# Minibinder variants against ATP synthase subunit delta

The target was ATP synthase subunit delta from Planctomycetota, possibly a single domain of it: MAQDLEARDARFAAEFAGDVTVEKIAAVYTEAFLNAAEKTGQVEELVAELRAVEEEVLKPFPRFAELLGSAIINHEEKLGILNRVFEARVSPLVMNFLRVLNRRDRLDILGPIVRAVQEEWDRRRGLVHLKVITATPLEKDLKERLEGQLRELVGGVPVVQWQVDPGVIGGIVVQVGDKILDASVETQLRKIRQQIIDRSAHEIQSRRDRFCDPAGD

The starting design was a 63-residue minibinder: SKARKELKAIIKQIYEVQRAAEEVKDVLEKKGWDHPEANKRFDELNKEWKELFKKFRKVKKLV

Computed backbone of the complex, before any changes:
């Protein structure tokens, strides 16, 4: 018992000195999880299970998440909770991962760890997450054209989250994570915006011609 | 020593808070994680635990 308090004190001291961050700790567990998952050949399923722990249990039940991360509840009680909640619902690899986090007293950062695992797995697959904010909703055809242009621009497989914000100056904003793309990318975005505008004008003209041409109907 | 006696007392108090928190955890599991009285009690115990842990760290340096 006193050894547990001393170990916790040592971890707090290292964290206070700035030598150990949540990001560094999450990276260690991310590598461990993905390396183990790769040996099974079922990485996508296992990452999805881990994501479901975050999305279906931790986020909807924040008191549960807080209790799991709290030092006030001992490891044996937390292990009992983990077994009762997860053992029948996740694969043995994910269950063992949760048990390891419990033994290492890292359940307090389980959310950040789950997100880091997802981000690293996406990175290994070449996925580039983009948020595209437009002043008005784009039609499906324009979305597909923009995604094609973004693929060439970012050099990976774009995964686009579409948002509509009438307050967007310039009509369109493209973000990678929390950052707006730099000036060279912004110049290329102007070209894409112009292509969208030209395509929209062409699309309107094409529809009018087809509608006014009775031979096509 | 005086510091050692104080350290033992702090450790005992930490154990008492942890035991009380386990009882509150049982209530949350059985009656719901949103139970308002149990949640208020857990918050109080968690605050007390943090204060005791700070004292533990200070007194431990004297031993």

The binder's two helices lay across a site in two parts. One was the target's N-terminal stretch, including M1, L5, R8, D9 and F12. The other ran from R63 to R84, where a loop carrying A71, I72 and I73 sat between helices with both hydrophobic and charged residues. All structures and binding effects here were computed, and nothing was measured.

## 1. Y to M at position 15, A to T at position 21

In the binder's first helix, Y15 rested on target M1 and A21 on target I72. The variant was a far poorer predicted binder than the start, and both mutations were dropped. It could not be placed reliably on the target. Branched threonine may have crowded I72, but the two effects could not be separated.

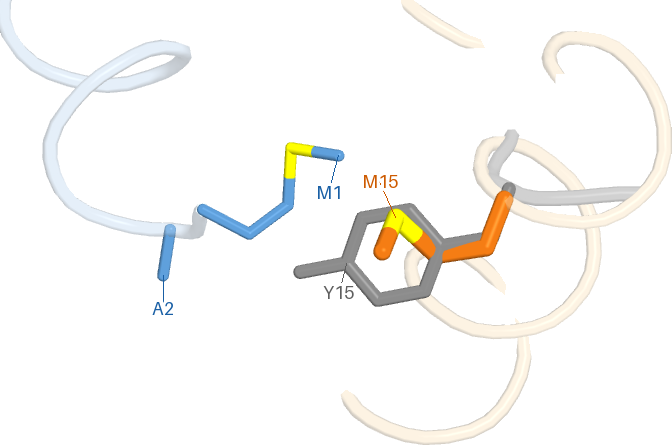
Y to M at position 15, overlaid on the earlier pose near target M1 and A2, with the old side chain gray, the new one orange and target residues blue. Dashes in these pictures mark polar contacts in a single prediction; some don't hold up in repeat predictions, and the text doesn't count them.

## 2. F to L at position 56

F56, in the binder's second helix, touched target L5. Predicted binding was weaker with leucine, so phenylalanine stayed. No dependable pose emerged, though the smaller side chain plausibly covered L5 less well than a ring.

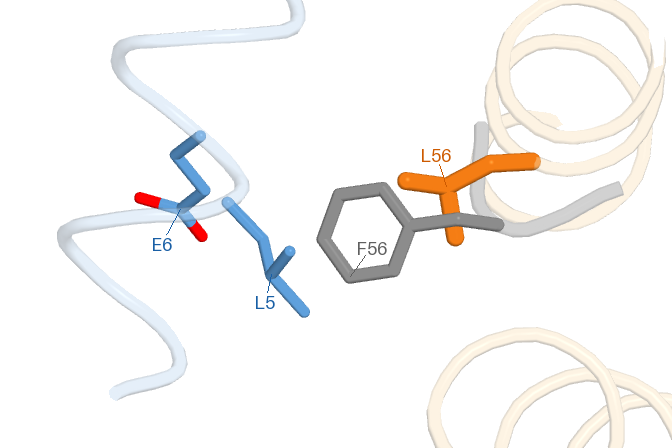
F to L at position 56, beside target L5 and E6.

## 3. N to Q at position 39

Binder N39, in the second helix, lay against target R63 and hydrogen-bonded to it. Predicted binding was greatly reduced, and the start remained the current lead. The new contacts were uncertain. Glutamine offered the same amide one carbon farther out, which suggested that reach mattered here.

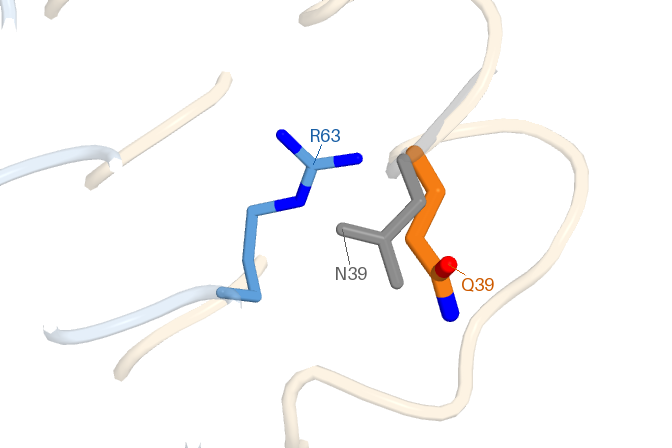
N to Q at position 39, overlaid on the earlier pose beside target R63.

## 4. I to H at position 14, A to Y at position 21

On the binder's first helix, I14 contacted target L5 and A21 contacted target I72. This pair was expected to reduce affinity sharply and was discarded. There was no trustworthy pose. A polar histidine against L5, a bulky tyrosine against the loop, or both could have been responsible.

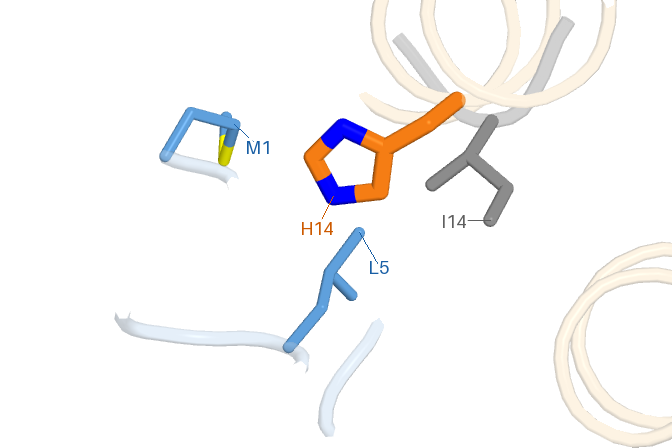
I to H at position 14, overlaid on the earlier pose near target M1 and L5.

## 5. E to V at position 29, R to H at position 57

Binder E29 formed a salt bridge with target R84, and binder R57 formed one with target D9. The modelled interface deteriorated badly, so both original residues stayed. The variant's placement was unresolved, but neither valine nor a mostly neutral histidine would be likely to sustain those charge pairs.

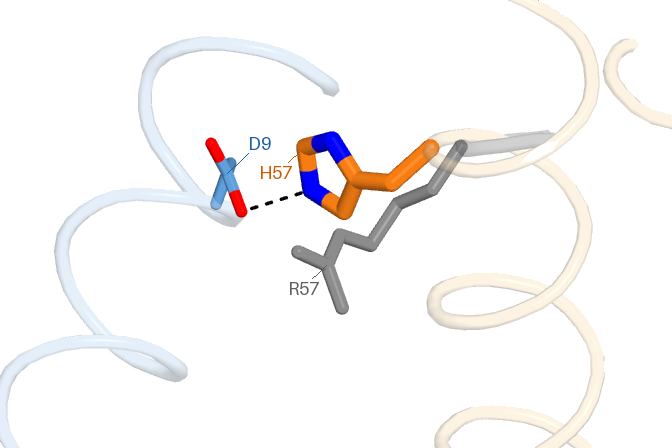
R to H at position 57, beside target D9.

## 6. I to M at position 14, Y to D at position 15

Binder I14 and Y15 touched target L5 and M1, respectively. Predicted binding improved, and this variant became the current lead.

Both new residues kept those partners. Binder I11 and Q18 also reached target M1, and Q18 gained a hydrogen bond to the backbone of target A71. The first helix may have settled more snugly, although neither mutation could be credited alone.

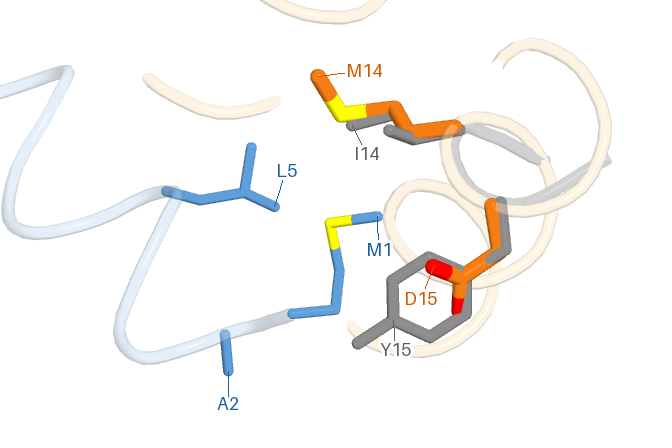
Y to D at position 15 and I to M at position 14, near target M1, A2 and L5.

## 7. F to Y at position 56

This mutation added a hydroxyl to the binder ring lying on target L5. Predicted binding was essentially unchanged, and the current lead stood. Tyrosine still contacted L5. Together with the leucine result, that suggested a preference for an aromatic ring.

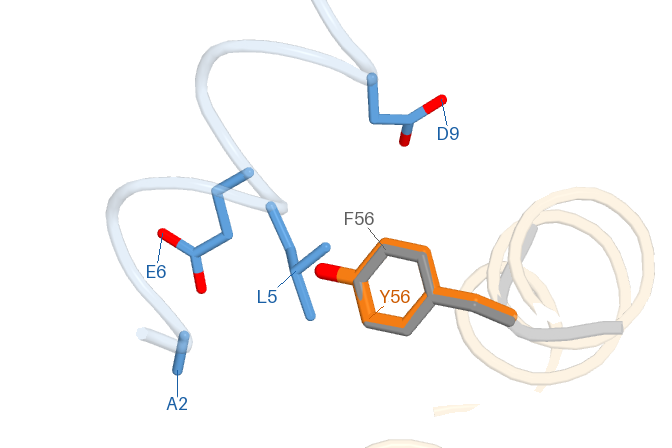
F to Y at position 56, near target A2, L5, E6 and D9.

## 8. N to Y at position 46, F to W at position 53

In the binder's second helix, N46 hydrogen-bonded to target S70, while F53 leaned on target R8 and D9. Predicted binding was much weaker, and neither mutation was kept. No reliable complex was obtained. Both replacements were larger, so crowding was a possible cause, as was loss of the S70 bond.

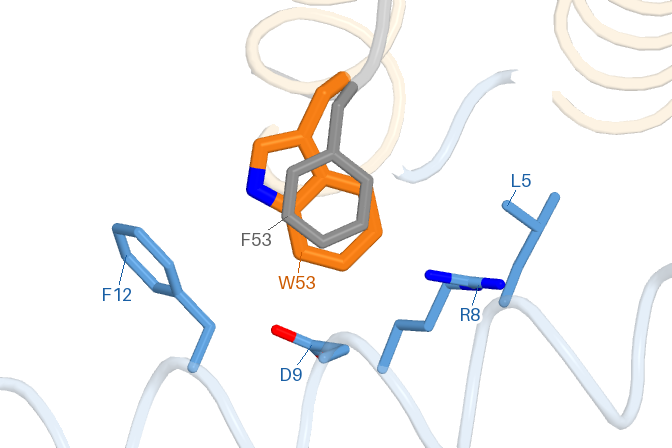
F to W at position 53, overlaid on the earlier pose near target L5, R8, D9 and F12.

## 9. A to G at position 21

The methyl group of binder A21 sat against target I72. Removing it gave a better predicted binder, which took over as the current lead.

Glycine only grazed target I72 and I73, but binder V17 and L45 gained contact with I72, and binder F42 with target S70. Although glycine usually destabilizes helices, the space it left may have let the loop nestle closer. That also fitted the losses in the variants carrying threonine or tyrosine here.

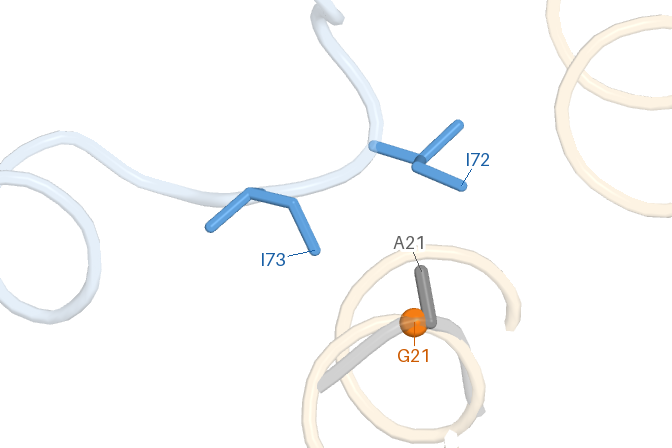
A to G at position 21, beside target I72 and I73.

## 10. E to G at position 22, L to F at position 28

In the binder's first helix, E22 hydrogen-bonded to target N74 but lay against the like-charged target E77. Binder L28 scarcely reached target R63 and L67. Predicted binding stayed about the same, so the pair was not adopted.

G22 gave up both the hydrogen bond and the repulsion, and F28 settled on R63 and L67. Binder D15 gained a salt bridge to target R8, while binder W49 and F53 reached target F12 and F16, respectively. However, first-helix contacts with target M1 and L5 were lost, perhaps cancelling the gains.

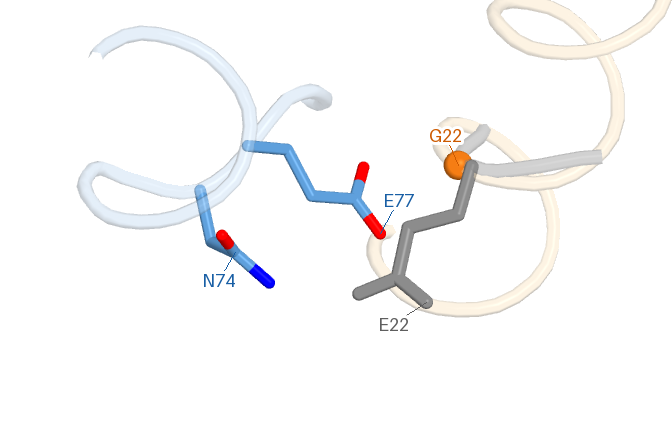
E to G at position 22, near target N74 and E77.

## 11. E to G at position 22, F to Y at position 56

Binder E22 again started beside target N74 and E77, and binder F56 on target L5. The modelled interface improved, and both mutations entered the current lead.

Y56 kept its L5 contact, G22 only brushed the target, and binder D26 no longer sat near target E77. Relief of charge repulsion was a plausible reason. Since tyrosine alone had been neutral in an earlier lead, glycine seemed the likelier contributor, though its neutral pairing with F28 suggested that context mattered.

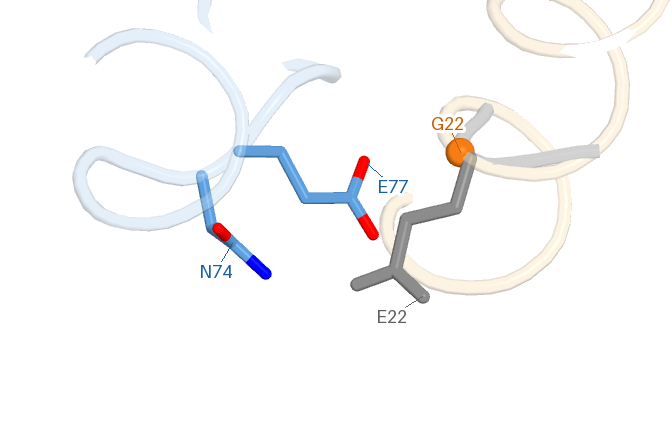
E to G at position 22 in this variant, with target N74 and E77.

## 12. L to W at position 45, K to D at position 60

On the binder's second helix, L45 touched target I72 and K60 formed a salt bridge with target E6. Predicted binding fell steeply, and the variant was set aside. Its pose was uncertain. Tryptophan may have been too large beside I72, and aspartate could have repelled E6.

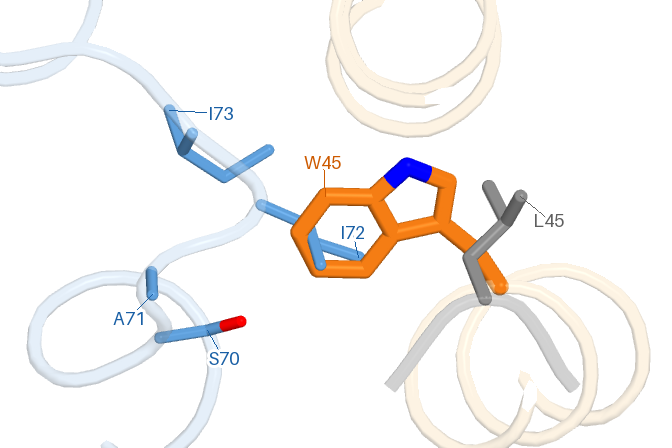
L to W at position 45, overlaid on the earlier pose near target S70, A71, I72 and I73.

## 13. M to L at position 14, K to L at position 25

Binder M14 met target L5. Binder K25 stretched along target L67, E77 and I81, close to the like-charged R84. Expected affinity hardly moved, leaving the current lead in place.

L14 still met L5, and L25 contacted target L67, I73 and E77. Binder E29 and W33 picked up target I81, while binder F53 lost target F12. Leucine apparently supplied comparable hydrophobic packing, though opposing effects could have been hidden.

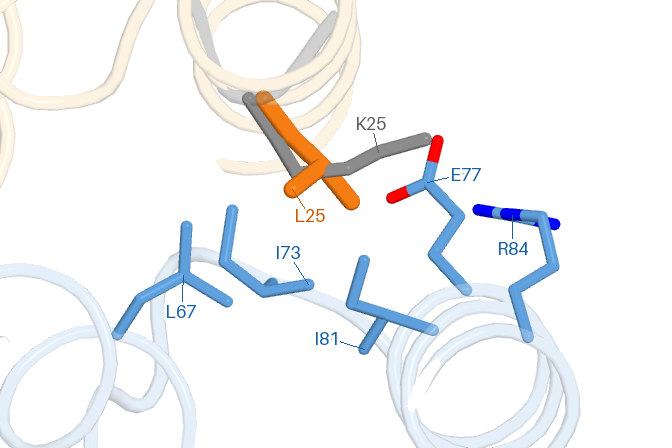
K to L at position 25, among target L67, I73, E77, I81 and R84.

## 14. M to W at position 14

Binder M14, resting on target L5, was now changed alone. The result was a poorer predicted binder, so methionine was retained.

Tryptophan contacted target R8 and A71 instead of L5. Binder Q18 lost target M1, binder W49 lost M1 and L5, and binder D26 was again near target E77. The large ring probably disturbed the fit around the target's N-terminus.

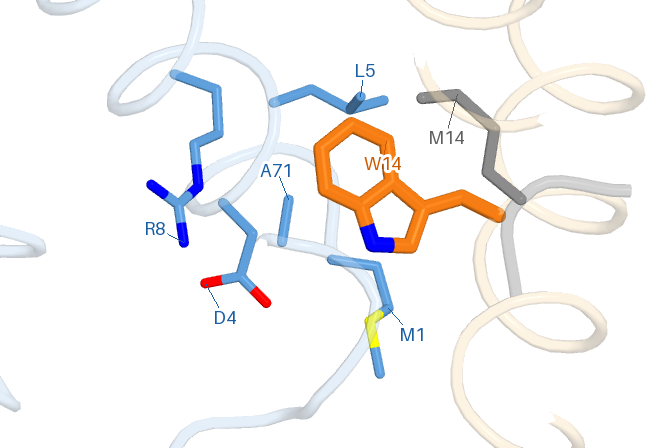
M to W at position 14, near target M1, D4, L5, R8 and A71.

## 15. Q to V at position 18, N to M at position 46

Binder Q18 touched target M1, I72 and N74 and hydrogen-bonded to the A71 backbone. Binder N46 bonded to target S70 and touched I72. These mutations were expected to reduce affinity greatly and were not kept. No convincing pose was found, but neither new side chain could have made those hydrogen bonds, a likely cost.

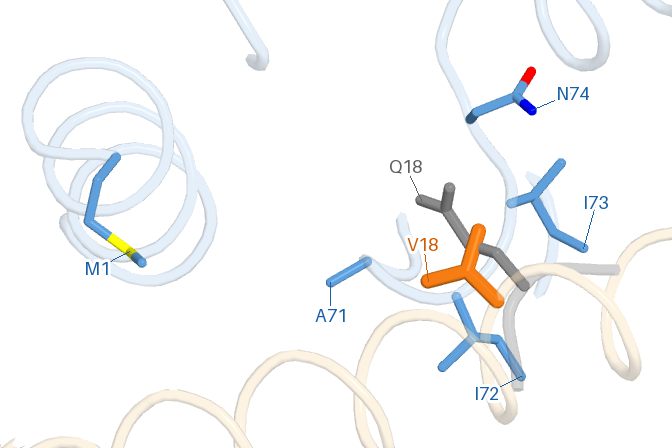
Q to V at position 18, near target M1, A71, I72, I73 and N74.

## What the predictions favored

The best design was variant 11, a far better predicted binder than the start: SKARKELKAIIKQMDEVQRAGGEVKDVLEKKGWDHPEANKRFDELNKEWKELFKKYRKVKKLV

It differed from the start by carrying M14, D15, G21, G22 and Y56.

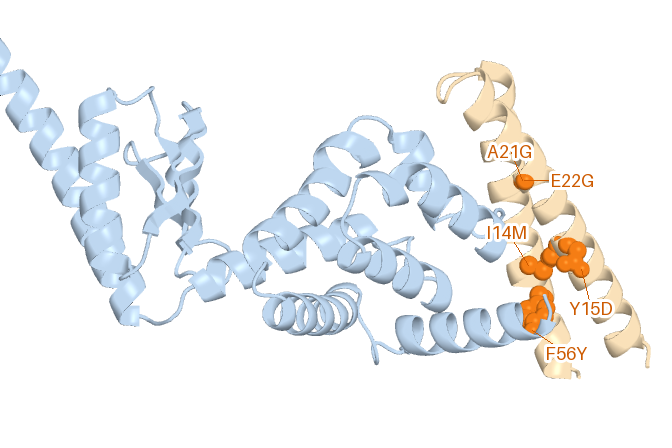
The final complex, with the target pale blue, the binder pale orange and side chains that differ from the start as orange spheres.

The predictions favored a binder that surrounded target I72 with V17, Q18, F42, L45, N46 and W49, with glycine leaving room at position 21. Target L5 was best served by a medium, flexible hydrophobic residue at binder position 14 and an aromatic at 56, alongside binder W49 and F53. Binder K25 and W33 covered the patch around target L67.

Around that packing, the favored design kept amides at positions 18, 39 and 46, bonded to target A71, R63 and S70. Binder E29, D43, R57 and K60 paired with target R84, R63, D9 and E6, respectively. Most of these were changed only in pairs or not at all, so their individual worth remained uncertain.

The predictions argued against bulk near the I72 loop, tryptophan at binder position 14, a longer amide at 39, leucine at 56 and broken salt bridges. More tentatively, they favored keeping acidic side chains away from target E77.